# Substitutions in a minibinder against nicotinate-nucleotide adenylyltransferase

A phenylalanine on a loop of nicotinate-nucleotide adenylyltransferase, from Chryseomicrobium aureum, offers a binder an aromatic ring to pack against. Here a 63-residue minibinder covers that ring and the surrounding site.

Target sequence: MKKIGILGGTFNPPHMGHLLIANEAKHALHLDEVHFMPAAQSPFKNKNQQVTDNHRLEMVRLLSVYLPDSNVETIELERGGLSYTFDTLKQLTEMNPTTEYSFIIGADQAEKLADWYCIDELVHLVNVVVVPRPGYTVSTPYKVTTLSIPQLEVSSTELRKRLAQGETTRFLLPEDIARYCERNDLYVDER

Starting binder: SEMTAKELAAEVKRLMKDPDVGPEYKELILQFTEDYDPDDEDDVEELRQFLKYLFEKLREEKQ

All structures and binding outcomes here are computational estimates, and none has been measured.

The binder's third helix gathers around that ring, target Phe44, and pairs acidic side chains with neighbouring Lys45. Its second helix runs along target Leu82 to Thr85 and Lys112 to Tyr117. Each variant is compared with the baseline, the best design so far, and substitutions always refer to the binder.

## p.Tyr25Pro + p.Gln49Tyr

This variant ranks far worse, with no reliable placement on the target. Binder Gln49 originally rests against target Phe44, while Tyr25 has no steady target contact. Proline may disrupt the second helix, or tyrosine may crowd the loop.

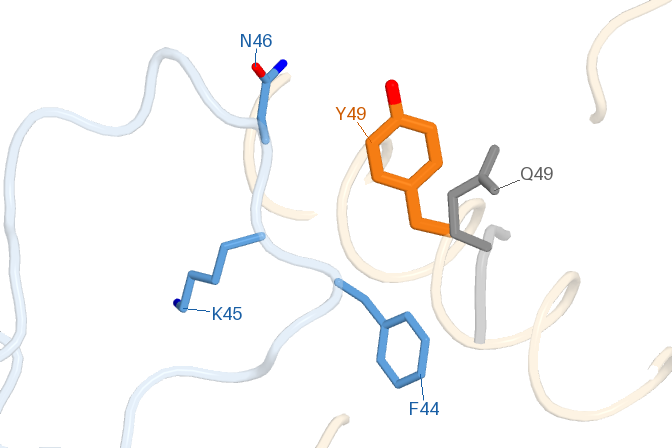
Close-up of p.Gln49Tyr near target Phe44, Lys45 and Asn46, with the old side chain gray, the new one orange and target residues blue. Only one of the repeated predictions is pictured each time, with dashes for its possible hydrogen bonds; some don't hold up in repeat predictions, and the text doesn't count them.

## p.Glu24Met + p.Tyr25Ala

The modelled interface deteriorates sharply, and the binder's position becomes uncertain. In the baseline, Glu24 lies against target Tyr84 and Tyr117, with a backbone hydrogen bond to Tyr84. Both variants lacking binder Tyr25 fare badly, so its ring may support the fold, though neither isolates it.

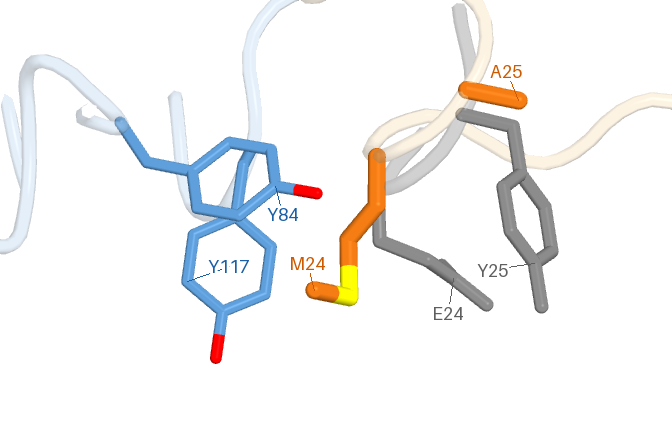
The p.Glu24Met + p.Tyr25Ala positions with target Tyr84 and Tyr117.

## p.Leu30Val + p.Glu46Tyr

By the model, this variant is far less likely to bind, and it finds no convincing orientation. Baseline Leu30 leans on target Lys112. Glu46 hydrogen-bonds to target Ser42, packs against Phe44 and Lys45, and forms a salt bridge with the lysine. Tyrosine cannot supply that charge, and valine is shorter and less suited to a helix than leucine, so either could contribute.

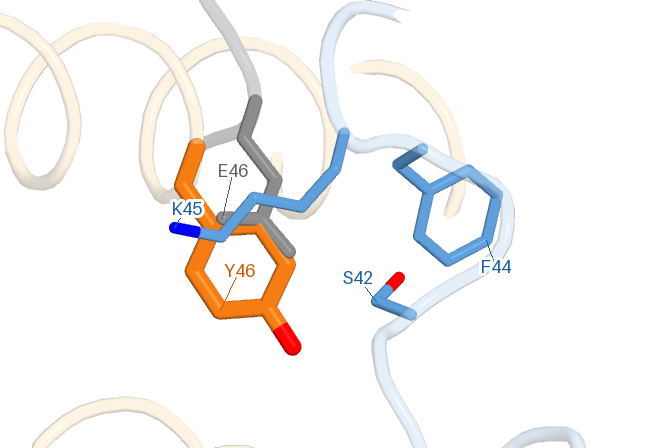
The p.Glu46Tyr substitution beside target Ser42, Phe44 and Lys45.

## p.Glu24Arg + p.Phe50His

The pair ranks far worse and yields no dependable complex. Arginine reverses the charge beside target Tyr84 and Tyr117, while histidine puts a more polar ring where binder Phe50 meets target Phe44. Their effects cannot be separated.

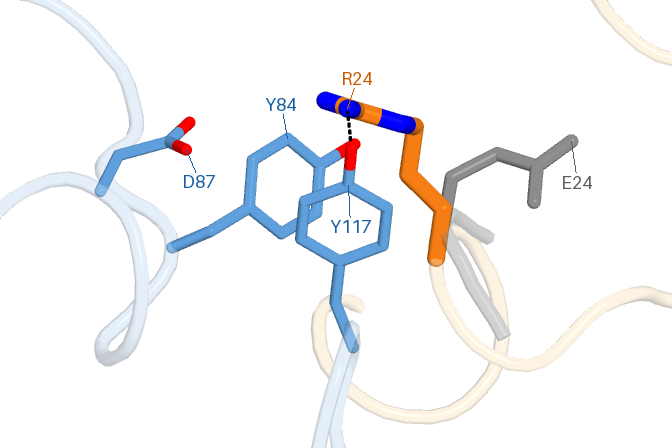
The p.Glu24Arg substitution with target Tyr84, Asp87 and Tyr117.

## p.Pro23Asn + p.Glu24His + p.Gln49Leu

The modelled interface improves, and this variant becomes the baseline. Binder Pro23 only grazes target Asp115 to Tyr117, whereas Asn23 hydrogen-bonds to the backbone of Ala114 and Trp116 and packs against Asp115 and Trp116. Unlike proline, asparagine can donate hydrogen bonds, a plausible source of the gain.

His24 keeps the glutamate's contacts, and Leu49 still meets target Phe44, now with a nonpolar side chain. Any of the three substitutions may help.

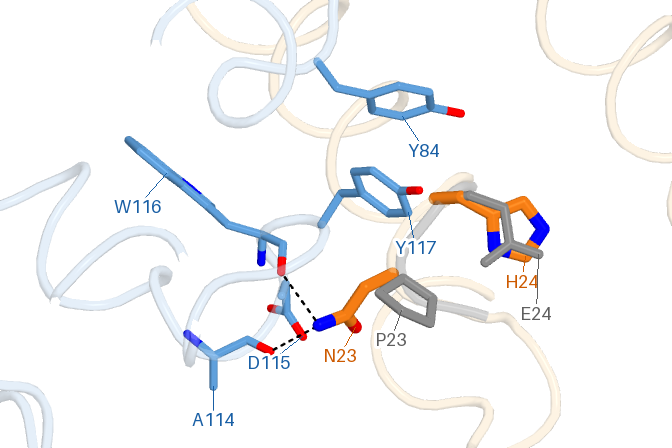
The p.Pro23Asn + p.Glu24His substitutions beside target Tyr84 and Ala114 to Tyr117.

## p.Leu30Asp + p.Asp42Asn

This variant ranks far worse. Asp30 adds a salt bridge to the existing packing on target Lys112, but sits near the like charge of Asp115. Binder Met16 and Asn23 both leave that aspartate, and Asn23 loses its bond to Ala114, although Phe50 gains contact with target Leu82. Binder position 42 contributes little before or after, so repulsion may be outweighing the new ion pair.

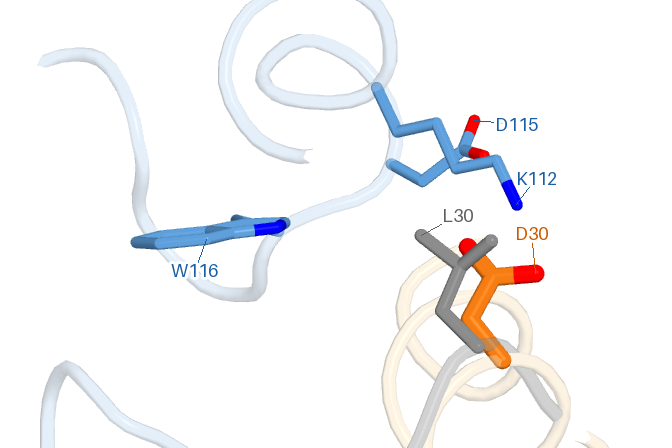
The p.Leu30Asp substitution among target Lys112, Asp115 and Trp116.

## p.Lys26Leu + p.Glu46Ala

Predicted binding becomes much less likely, and the binder shifts. Leu26 still touches target Asp115 but lacks lysine's complementary charge. Ala46 retains packing on target Phe44 and Lys45 while giving up the salt bridge and the bond to Ser42. Binder Met16 and Asn23 again lose their hold around Asp115. Packing alone seems a poor replacement for these charged side chains.

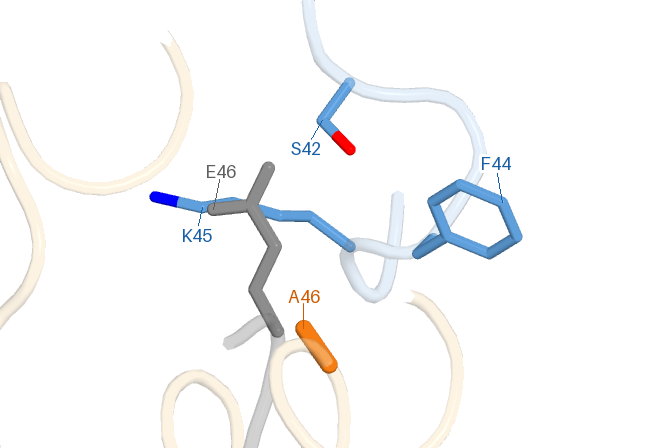
The p.Glu46Ala substitution facing target Ser42, Phe44 and Lys45.

## p.Phe32Leu + p.Glu46Arg + p.Leu49Lys

Here the modelled interface deteriorates greatly. Leu32 keeps target Leu82 but no longer reaches Ser42 or Phe44. Arg46 and Lys49 still pack against Phe44, yet the bond to Ser42 disappears, as do the salt bridges from binder positions 43 and 46 to target Lys45. Bringing positive charges toward that lysine is a likely cost.

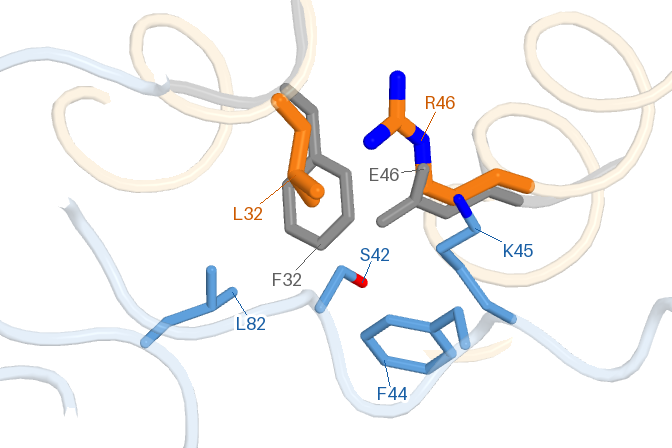
The p.Glu46Arg + p.Phe32Leu substitutions with target Ser42, Phe44, Lys45 and Leu82.

## p.Leu28Phe + p.Phe32Val

This variant ranks better and is carried forward as the baseline. Phe28 packs along target Leu82, Ser83 and Tyr84, adding Ser83 to the leucine's contacts. Val32 touches only Leu82, and binder Asp37 leaves target Thr157.

The positions are one helical turn apart, so the pair effectively moves an aromatic ring along the helix toward target Tyr84. The smaller valine may make room for it. Evidently, position 32 need not reach target Phe44 in this arrangement.

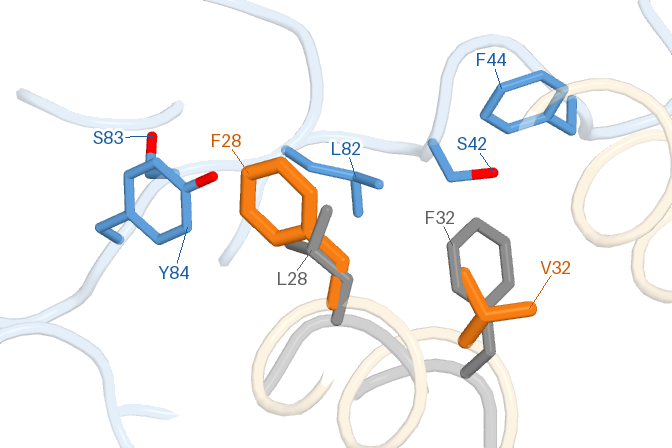
The p.Leu28Phe + p.Phe32Val substitutions with target Ser42, Phe44 and Leu82 to Tyr84.

## p.Asp20Gly + p.Lys62Arg

The ranking is essentially unchanged, so the baseline stays. Neither position has a steady target contact before or after. Binder Asp40 comes near target Glu190, a like charge, without evident penalty.

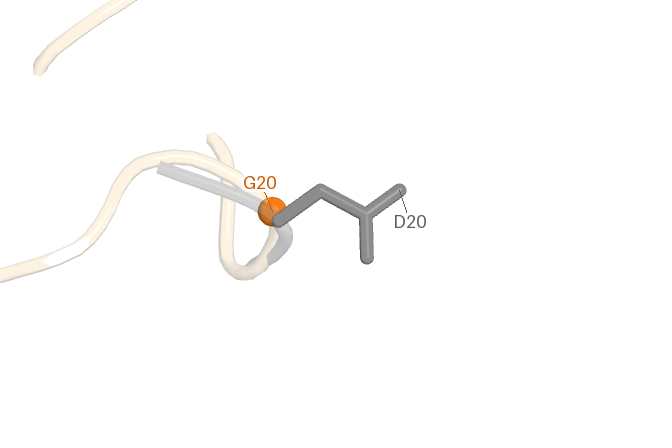
The p.Asp20Gly substitution, with no target residue close enough to draw.

## p.Asp39Glu + p.Phe50Leu + p.Leu54Val

By the model, this variant is about as likely to bind as the baseline, which is retained. Leu50 takes over the phenylalanine's packing against target Phe44, and binder positions 39 and 54 remain out of steady contact. A nonpolar side chain appears sufficient at position 50, even without a ring.

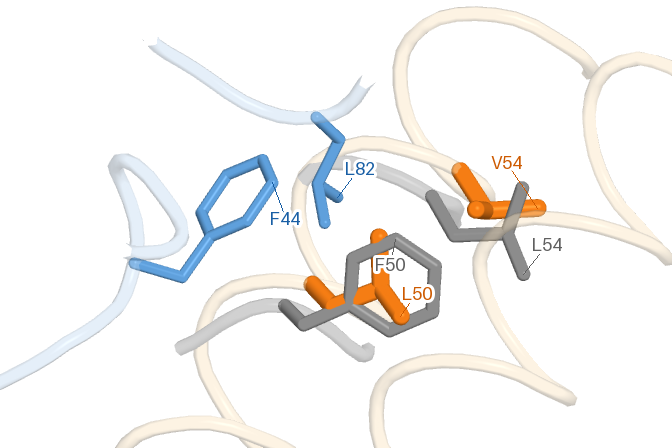
The p.Phe50Leu + p.Leu54Val substitutions with target Phe44 and Leu82.

## p.Phe50Leu + p.Phe55Asn

This combination ranks far worse, and the model cannot place it with confidence. Since Leu50 is tolerated in the previous variant, suspicion falls on Asn55. Binder Phe55 has no steady target contact, so its role may be to stabilize the binder's own helices, which a small polar residue would do poorly.

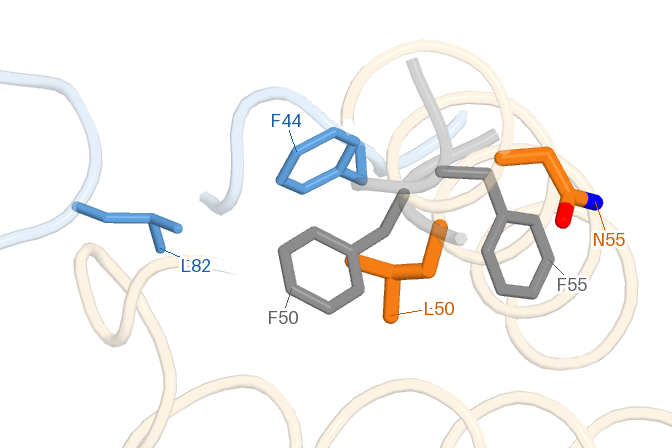
The p.Phe50Leu + p.Phe55Asn substitutions with target Phe44 and Leu82.

## p.Asp40Asn + p.Phe50Leu

The modelled interface holds level, leaving the baseline in place. Leu50 again meets target Phe44, and position 40 stays clear. Binder Asp35 gains bonds to target Thr157 and Arg160, and Asp42 to target Gln49. Meanwhile, binder Glu27 loses its backbone bond to target Asp115 and Phe28 leaves Ser83, so gains and losses may cancel.

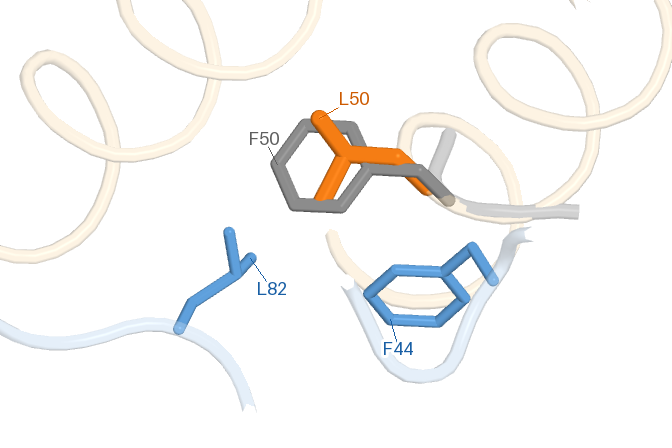
The p.Phe50Leu substitution beside target Phe44 and Leu82.

## p.Glu46Ser + p.Phe50Ile

The model makes this variant much less likely to bind. Ser46 bonds to the backbone of target Asn46 but abandons the glutamate's contacts with Ser42, Phe44 and Lys45. Ile50 still touches target Phe44, while Leu49 lets go of it and Phe28 moves toward it from Ser83 and Tyr84. Losing the long acidic side chain again looks costly, although isoleucine's branched shape may share the blame.

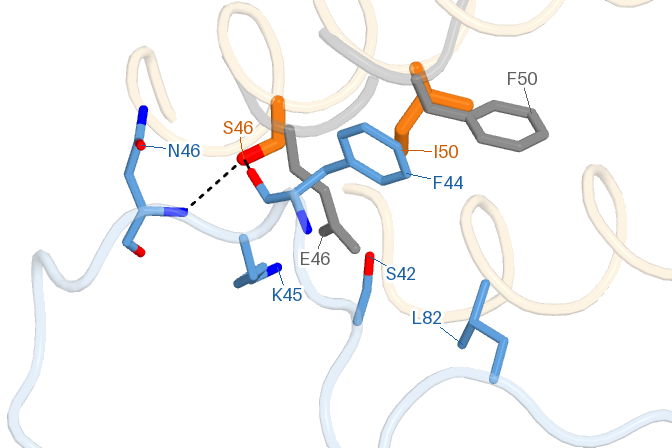
The p.Glu46Ser + p.Phe50Ile substitutions with target Ser42, Phe44, Lys45, Asn46 and Leu82.

## p.Phe28Gln + p.Gln31Glu + p.Asp43Pro

A steep deterioration of the modelled interface follows, with no trustworthy binding position. Each substitution removes something the baseline uses: the ring along target Leu82 to Tyr84, the amide that hydrogen-bonds to the Ser83 backbone, and an acid paired with Lys45. No single loss can be held responsible.

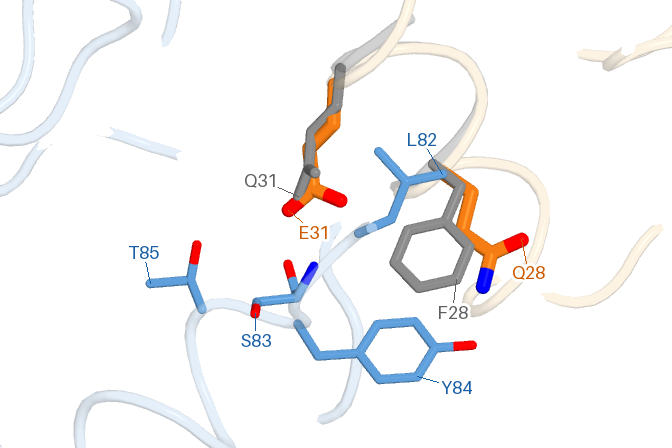
The p.Phe28Gln + p.Gln31Glu substitutions, with the variant laid onto the baseline pose beside target Leu82 to Thr85.

## p.Asp39Glu + p.Asp40Asn

This variant ranks about the same and is not adopted. Neither loop position steadily engages the target, before or after. Binder Asp35 picks up a salt bridge with target Arg160, again without a net gain.

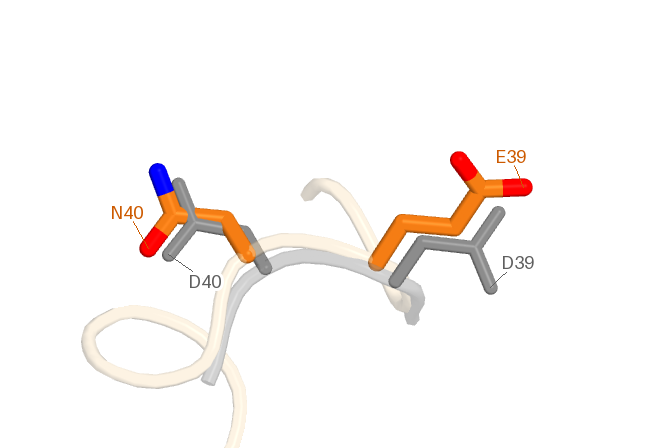
The p.Asp39Glu + p.Asp40Asn substitutions, with no target residue near enough to show.

## p.His24Glu + p.Phe28Ala

The variant ranks worse, and the baseline stands. Glu24 preserves the histidine's contacts with target Tyr84 and Tyr117, but Ala28 only brushes Leu82 and misses Ser83 and Tyr84. Lost packing at position 28 is the more evident explanation, though a contribution from histidine remains possible.

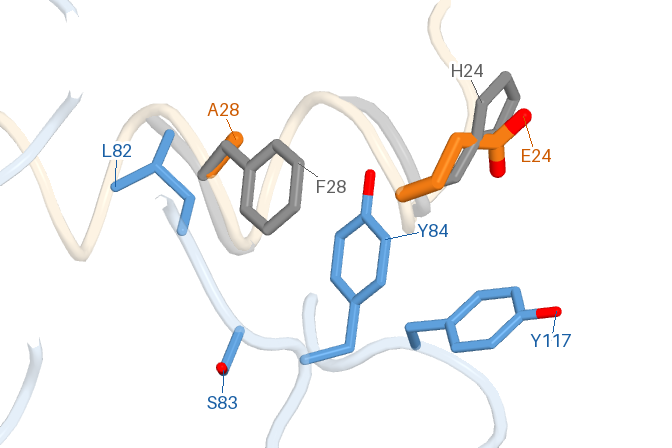
The p.His24Glu + p.Phe28Ala substitutions with target Leu82 to Tyr84 and Tyr117.

## The resulting design

The best design carries p.Pro23Asn + p.Glu24His + p.Leu28Phe + p.Phe32Val + p.Gln49Leu. It ranks far better than the start, and its interface is predicted with confidence.

Final binder: SEMTAKELAAEVKRLMKDPDVGNHYKEFILQVTEDYDPDDEDDVEELRLFLKYLFEKLREEKQ

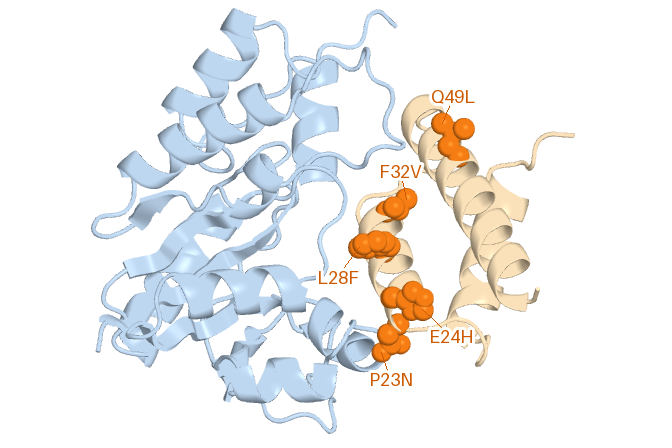
The whole final complex, with the target pale blue, the binder pale orange and side chains that differ from the start as orange spheres.

## What this target wants from a binder

Around target Phe44, the predictions favor nonpolar packing from binder Leu49, Tyr53 and either phenylalanine or leucine at 50. Next to it, they favor acids at binder positions 43 and 46 facing target Lys45. Every variant replacing Glu46 ranks far worse, although each carries other substitutions too.

Along target Leu82 to Tyr84, the preferred pairing is a large aromatic at binder position 28 with a smaller nonpolar residue at 32. Binder Asn23 and Gln31 supply amides that bond to the target's backbone, while His24 lies against its tyrosines. Glu27, never substituted, links target Thr85 with Asp115 to Tyr117. Near target Lys112 and Asp115, the favored design keeps Lys26 and Leu30.

The predictions argue against positive charge near target Lys45, an acid at binder position 30 and a small residue at 28. They also suggest preserving binder Tyr25 and Phe55, which may support the fold without steadily touching the target.